Interviewer: The target is a family 88 glycosyl hydrolase from Bacilli: MATTWFQDAKAYIEQKTAHNATTIGPFFPHTTLAGHYQLAEPQWWTAGFWPGILWHHYHATQDQATAALAEQLEEKMQPLLSDPSKLDHDMGFMWTLTSLARYDLTHDSKAKTNALLAATLLLGRFNSAGRYLEAWNSWQGADDTSGIVIIDSLMNISLLYWASEETSDPRFAVAATQHAETILREFVREDGSIHHMVNFNSATGEVLEKIGGQGFAEMSAWSRGCAWAIYGFAIAYHYTQKPEFFWLKPIKQRSILQMQTRK

The starting nanobody, numbered sequentially, is: QVQLVESGGGLVRPGGSLRLSCAASGSTISGFYMGWYRQAPGKQRELVARIDNNGETVYADSVKGRFTISRDNAKNAVYLQMNSLKPEDTAVYYCNAINLEKDYPFYWGQGTQVTVSS

Here is the predicted structure of the unmutated complex.
């Protein structure tokens, strides 16, 4: 009786996922319109979620058709690892949800190789002058985005920590930790509210501008950004045990409660 | 792709006013952070004013109380009302759009010259 709601929710999720496997199939849902999923390209930042859900469903059910569908979706994503100009910093969680999840469940050597390749490409985005992971690529030289970091970047660091554990190479974990430290220093205001973006000078690491999450009439916070901060600092705390990543300190606790958006 | 075209710049005497307009095309701007930046000769480009997708505004200290940024999402446009202009406001003014989605991070206009001189 004490776990009835949990068991009901689990059963519903399993039923819904099985239904969606037949209706969505080997495509990448992104949003909904009038009750129907709209599809996106494999390089879009949300692409990892559907195969990630399928890996969790496979974990729960051991259904081989579910695993086969997840693998089919990953095959569509894999060519992006050979064309990093189509990737941004969100490749971290895209491959965490897919190849890493597959490796954890199946120990497939190709899944491990793809997860490590994604981690290596993500590490290559690390700017040592500013100690951050670059969010976007400058395309065609139009604008210099080499100094841009967004709060969403914290969802990508678990892949780096995993890669350090898997390879015994500390460089992944060092980059992840330095990135998390930079986010804590530059994005988190004294009241605990969160900037959306920060632009750094990519040669010197100097902060040029902090963007978003500001309001003159009242402090406003981007609700999704605050959730990513809580998630990412929890990951950093788990791997480093550094007390500065422990969000429950009194000042940060009050600010986290204030970050709940009225919007 | 979003394209931004500024207008309304020119020569004005100290204490005068100008209204800059930024017309956007190629996409709606309702979800974008919109801003005005300026660059004086020999200086770095600096933020003048920004208006987020919810209508909240930020101003540089040097223009606070004199400049007003506004947006009209129905007209796909952003404005900068500049009052009590000073010689130190002389610069090229750029319209800026930041896409809150991850397709394209930044868009810049070509700039419009504002000159405040006796």
């Amino acid at each position: 009786m004490a776990t009835t709601w949990f068991q009901d929710a689990k059963a519903y999720i399993e039923q819904k996922t099985a239904h969606n496997a037949t209706t969505i199939g080997p495509f990448f849902p992104h949003t909904t319109l009038a009750g129907h999923y709209q599809l996106a390209e494999p390089q879009w930042w949300t692409a990892g979620f559907w195969p990630g859900i399928l890996w969790h469903h496979y974990h729960a059910t051991q259904d081989q058709a579910t695993a086969a569908l997840a693998e089919q979706l990953e095959e569509k994503m894999q060519p992006l690892l050979s064309d990093p100009s189509k990737l941004d910093h969100d490749m971290g969680f895209m491959w965490t949800l897919t190849s890493l999840a597959r490796y954890d469940l199946t120990h497939d050597s190709k899944a491990k190789t793809n997860a490590l390749l994604a981690a290596t490409l993500l590490l290559g985005r690390f700017n040592s002058a500013g100690r951050y992971l670059e969010a976007w690529n400058s395309w065609q030289g139009a604008d210099d985005t080499s100094g841009i970091v967004i709060i969403d970047s914290l969802m990508n660091i678990s892949l780096l920590y995993w890669a350090s554990e898997e390879t015994s190479d500390p460089r992944f974990a060092v980059a992840a930790t330095q990135h998390a430290e930079t986010i804590l220093r530059e994005f988190v205001r004294e009241d605990g509210s969160i900037h959306h973006m920060v632009n750094f000078n990519s040669a010197t690491g100097e902060v040029l501008e902090k963007i978003g999450g500001q309001g003159f009439a009242e402090m406003s916070a981007w609700s999704r950004g605050c959730a990513w901060a809580i998630y990412g600092f929890a990951i950093a705390y788990h791997y480093t045990q550094k007390p500065e990543f422990f969000w429950l300190k009194p000042i940060k606790q009050r600010s986290i409660l204030q970050m709940q958006t009225r919007k | 792709q979003v394209q931004l075209v500024e207008s309304g710049g020119g020569l004005v005497r100290p204490g005068g006013s100008l209204r800059l307009s930024c017309a956007a095309s190629g996409s709606t701007i309702s979800g974008f952070y919109m801003g005005w930046y300026r660059q004086a000769p020999g200086k770095q480009r600096e933020l003048v004013a920004r208006i987020d997708n919810n209508g909240e505004t930020v101003y540089a200290d040097s223009v606070k109380g004199r400049f007003t940024i506004s947006r009209d999402n129905a007209k796909n446009a952003v404005y900068l009302q500049m009052n009590s202009l000073k010689p130190e406001d002389t610069a090229v003014y750029y319209c800026n759009a930041i896409n809150l989605e991850k397709d394209y991070p930044f868009y810049w206009g070509q700039g419009t010259q504002v000159t405040v001189s006796s």

Designer: All structures and binding effects here are computed, not measured.

Interviewer: Binder P105, in CDR3, rests against target W136. What does P105S do?

Designer: It is predicted to be tolerated, and the incumbent stays. Serine makes no lasting contact, but the binder shifts and its Y104 meets target W136, I150 and M197, perhaps compensating.

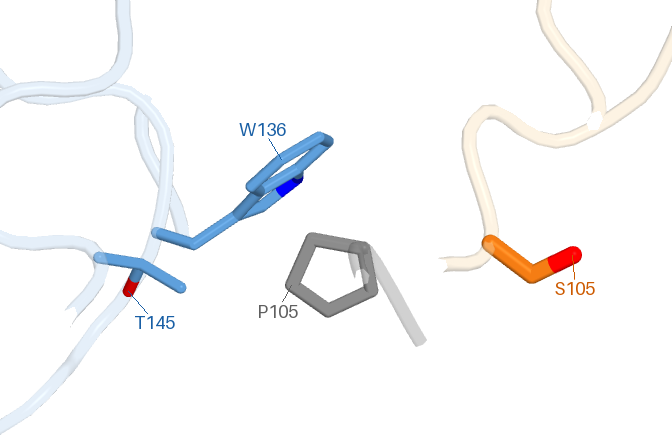
P105S near target W136 and T145, with the old side chain gray, the new one orange and target residues blue. Only one of the repeated predictions is pictured each time, with dashes for its possible hydrogen bonds; the text counts only contacts that most of the models share.

Interviewer: And K102F+P105M? Binder K102 lies against target W44 and W45 and forms salt bridges with D90 and D152.

Designer: The ranking is essentially unchanged, so neither edit is kept. Phenylalanine only grazes target R224, and methionine finds no steady partner. Binder Y104 now hydrogen-bonds to target D152, possibly offsetting the lost bridges.

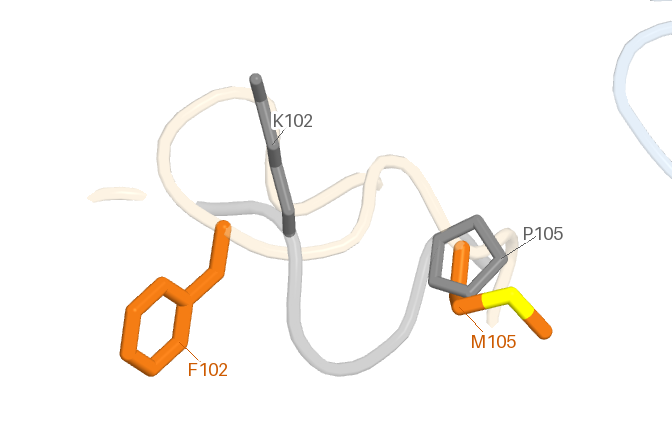
K102F+P105M, with the old binder overlaid on the new pose and no target residue close enough to draw.

Interviewer: R50Q+P105N also reaches CDR2, where binder R50 pairs with target E209 and touches I211.

Designer: That is a predicted loss, with no reliable pose. Since other replacements for P105 are tolerated, losing the E209 salt bridge is the likelier cause.

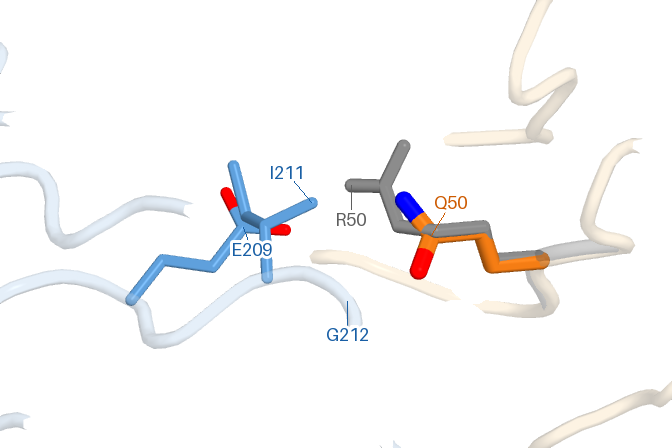
R50Q overlaid on the earlier pose, near target E209, I211 and G212.

Interviewer: What about R50M+K102R, changing both residues that form salt bridges?

Designer: It ranks lower, and its placement is uncertain. Arginine preserves the charge at 102, whereas methionine cannot pair with target E209, so I suspect position 50 again.

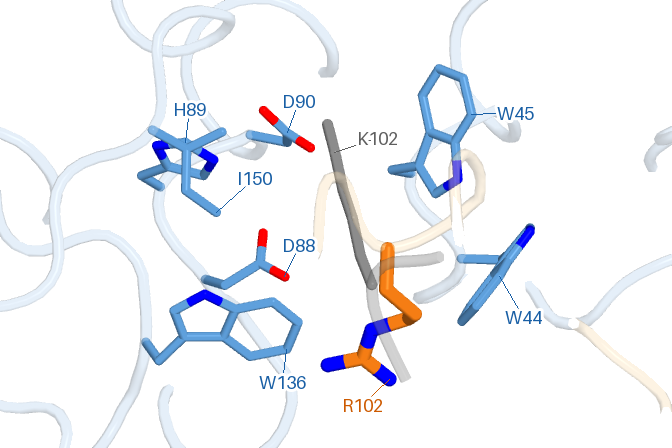
K102R near target W44, W45 and D90.

Interviewer: In T57W+D103W, binder T57 has no steady contact, while D103 leans on target W44.

Designer: The modelled interface probably deteriorates. Two tryptophans add considerable bulk, but without a dependable pose the cause is unclear.

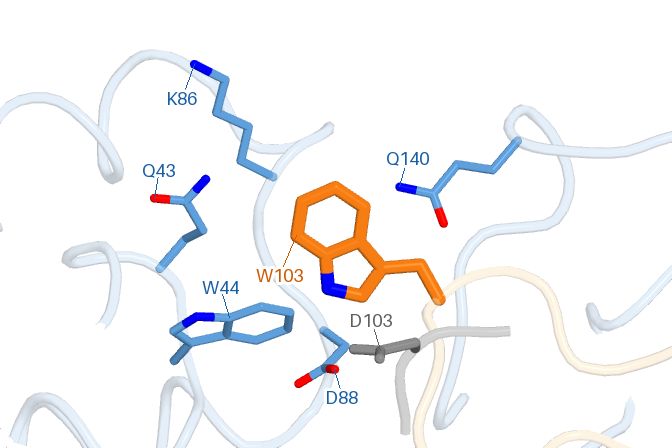
D103W near target W44, K86 and D88.

Interviewer: Y33W+D103F replaces that aspartate along with CDR1's Y33, which contacts target I211 and G212.

Designer: The pair is predicted to be damaging, and no clear pose emerges. Both variants with an aromatic at 103 appear to suffer, though neither isolates it.

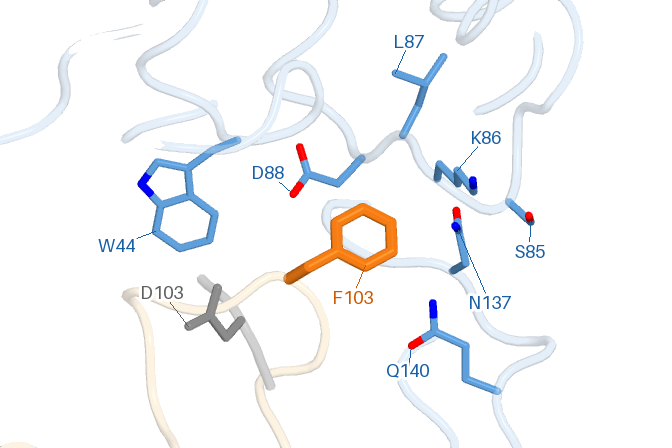
D103F near target W44, D88 and Q140.

Interviewer: How about D103P+P105S, at the binder residues touching target W44 and W136 respectively?

Designer: A predicted gain, and the new incumbent. P103 keeps the W44 contact, S105 brushes W136, and binder Y104 settles against target W136 and I150. Because P105S alone is neutral, proline at 103 seems to matter, perhaps by shaping the loop.

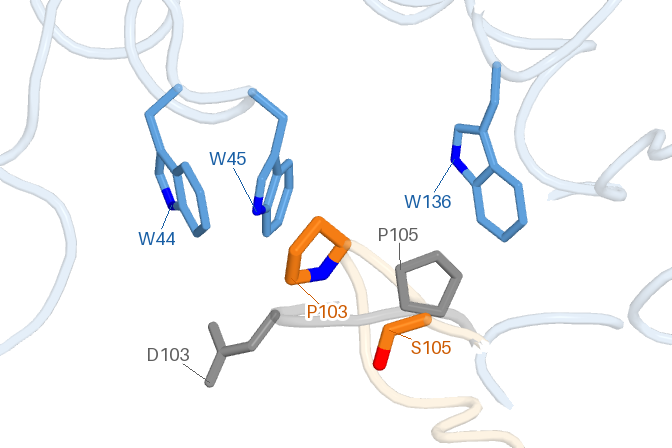
D103P+P105S near target W44, W45 and W136, with the old binder overlaid on the new pose.

Interviewer: Then L100I+K102N. Binder L100 now touches target H196 and M197, while K102 contacts W45 and bridges D90 and D152.

Designer: The modelled interface improves, and both edits carry forward. The new side chains barely reach the target. In the shifted pose, however, binder Y33 hydrogen-bonds to target H196, and the P103 backbone to target W136. Those bonds may outweigh the lost bridges.

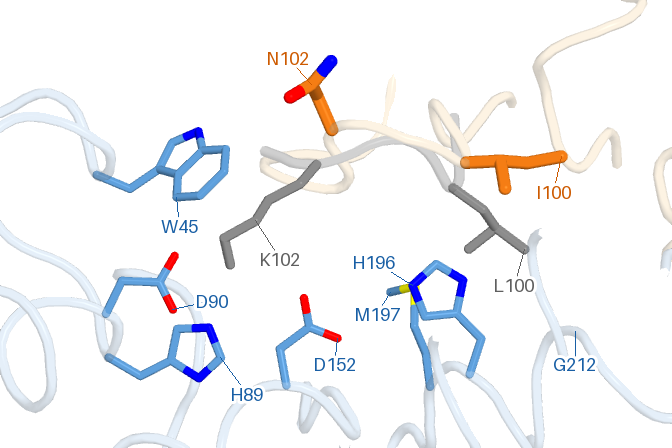
L100I+K102N near target W45, D90, D152, H196 and M197.

Interviewer: What of S105R+F106L? Binder S105 skims target W136, and F106 lies across W136, T145 and I148.

Designer: This variant ranks lower. Arginine still only skims W136, leucine retains just T145, and the binder's P103 backbone bond disappears. The patch may need a broad aromatic ring.

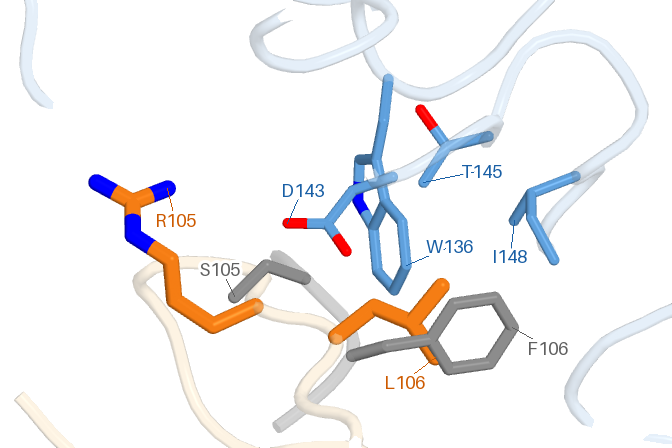
S105R+F106L near target W136, D143, T145 and I148.

Interviewer: I98V+I100L changes binder I98, which touches target M197 and I211, and I100, which grazes H196 and R224.

Designer: It is predicted to stabilize the complex and becomes the incumbent. Valine keeps both contacts, while the restored leucine nestles against H196, M197 and I211, suggesting a better hydrophobic fit. The binder shifts, and its framework Y37 and Q44 gain hydrogen bonds to target N199 and N201, respectively.

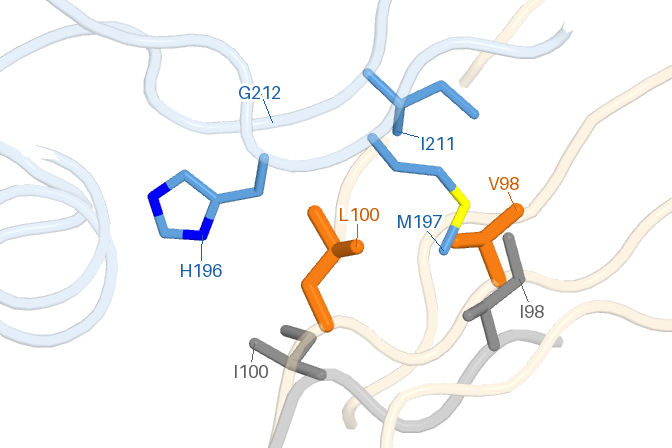
I98V+I100L near target H196, M197 and I211.

Interviewer: In CDR1, G31 has no stable partner and Y33 covers target I211 and G212. How does G31T+Y33D fare?

Designer: A large predicted loss, with no trustworthy pose. Aspartate removes the ring and could put negative charge near target E218, though replacing the flexible glycine may also hurt.

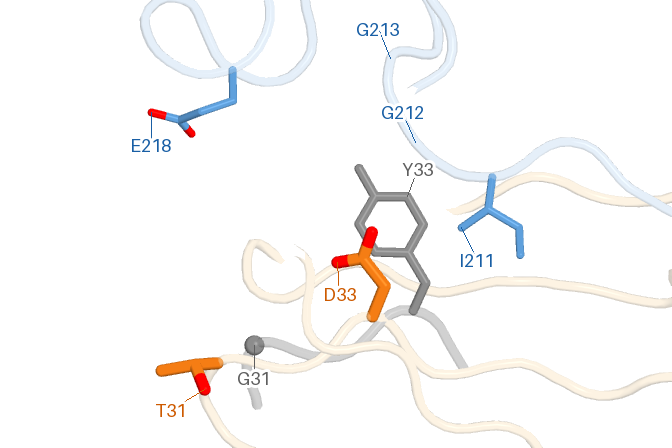
G31T+Y33D near target I211, G212 and E218.

Interviewer: Y33V+N102I changes the same tyrosine, plus binder N102, which lightly touches target W45.

Designer: The modelled interface deteriorates sharply. Valine loses hold of the target, isoleucine merely brushes target W136, and hydrogen bonds from binder Y37 and Q44 vanish. Valine may be too short, although the second edit clouds that inference.

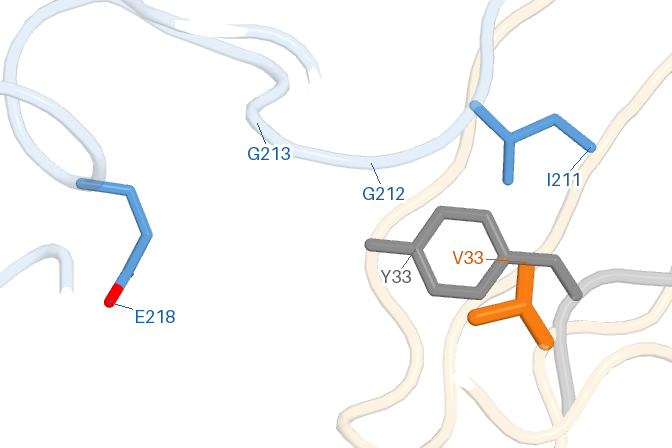
Y33V near target I211, G212 and E218.

Interviewer: And N54V+Y104G? Binder N54 has no steady contact; Y104 touches target W136, I150 and M197 and hydrogen-bonds to H196.

Designer: It ranks far lower. V54 makes no lasting contact either, and glycine barely reaches W136. Emptying the space the tyrosine filled is the likely cost.

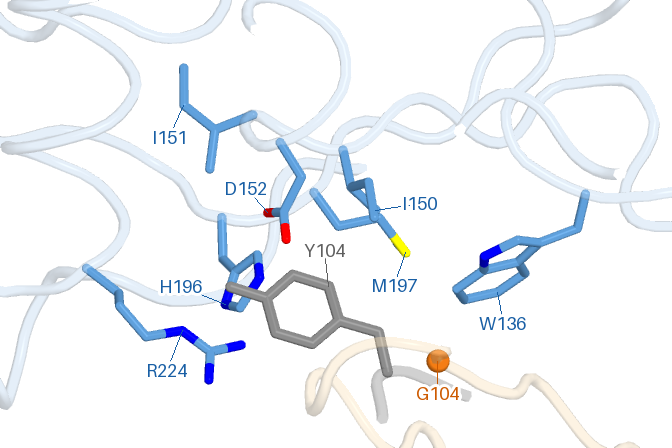
Y104G near target W136, I150, H196 and M197.

Interviewer: N54Y+Y107R alters that asparagine and binder Y107, which just reaches target D143.

Designer: It is predicted to destabilize the complex. Y54 finds no partner. R107 gains a salt bridge with D143, but binder Y104 loses its packing on target I150 and M197 and its H196 bond, which may cost more.

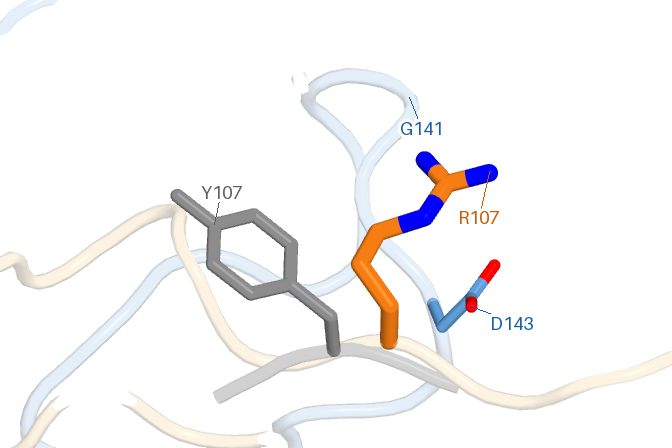
Y107R near target G141 and D143.

Interviewer: What does N102R do alone, given the asparagine's light contact with target W45?

Designer: It is predicted to be advantageous and is kept. Arginine lies against W45 and bridges target D90 and D152, so its length and positive charge appear to suit this acidic site. Binder E101 also pairs with target R224, and binder Y104 bonds to D152. This strengthens the suspicion that R50M caused the earlier loss with R102.

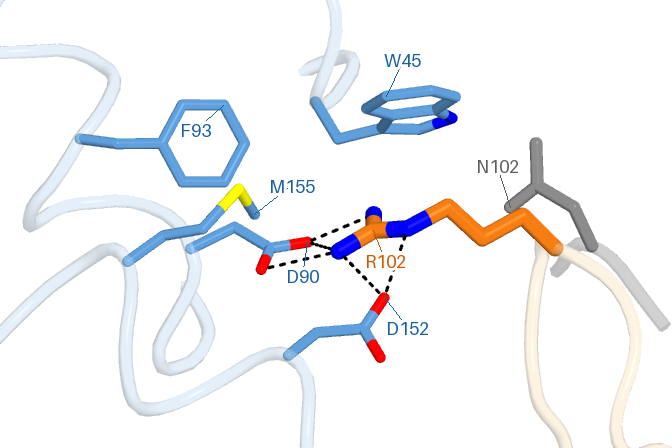
N102R near target W45, D90, F93 and D152.

Interviewer: Take E56D+S105D. Binder E56 grazes target A217, and S105 grazes W136.

Designer: The ranking falls steeply, and the pose is unresolved. Such faint contacts don't explain the drop.

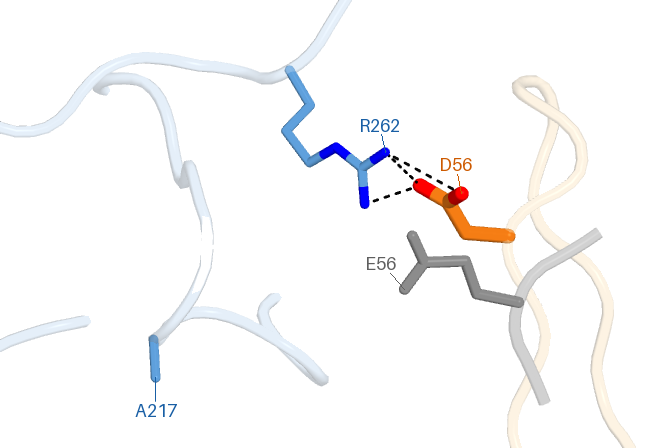
E56D near target A217 and R262.

Interviewer: And E56M+E101F, replacing that glutamate and binder E101, the partner of target R224?

Designer: It is predicted to be severely damaging, with no settled pose. Phenylalanine cannot form the salt bridge, but both E56 variants fare badly, so either edit could be responsible.

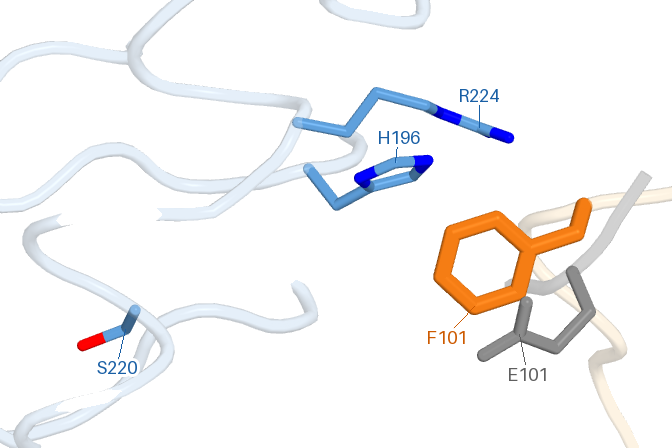
E101F near target H196, S220 and R224.

Interviewer: Which design is best overall?

Designer: The incumbent carrying I98V+K102R+D103P+P105S relative to the start. It ranks far higher than that design and has a confidently predicted interface: QVQLVESGGGLVRPGGSLRLSCAASGSTISGFYMGWYRQAPGKQRELVARIDNNGETVYADSVKGRFTISRDNAKNAVYLQMNSLKPEDTAVYYCNAVNLERPYSFYWGQGTQVTVSS

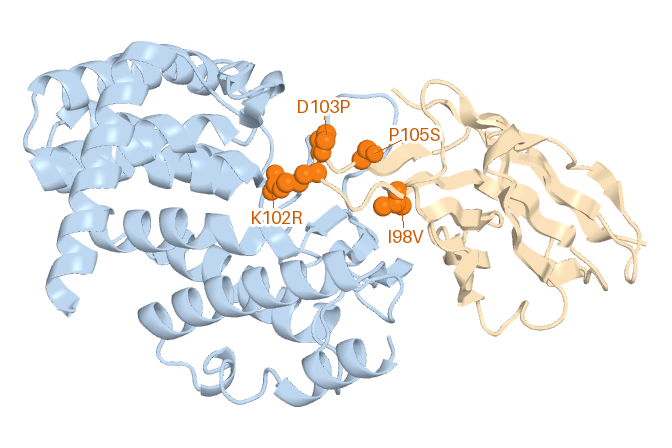
The final complex, with the target pale blue, the binder pale orange and the changed side chains as orange spheres.

Interviewer: What does this target want from a binder?

Designer: The predictions favor a hydrophobic CDR3 core surrounded by paired charges. Binder V98 and L100 supply aliphatic packing around target M197, and P103 meets target W44. Aromatic Y104 and F106 cover target W136, I150 and I148, while binder Y33 covers target I211 and G212.

Binder R102 pairs with target D90 and D152, R50 with target E209, and E101 with target R224. Arginine at 102 is the only gain from a lone edit, although some poses manage without charge there. Framework Y37, Q44 and W108 add hydrogen bonds.

The predictions argue against shrinking the binder's aromatics at 33, 104 and 106, neutralizing R50, placing large rings at 103, or disturbing E56 and E101, though all of that evidence comes from paired edits. They also suggest that a new salt bridge may not repay lost packing in the core.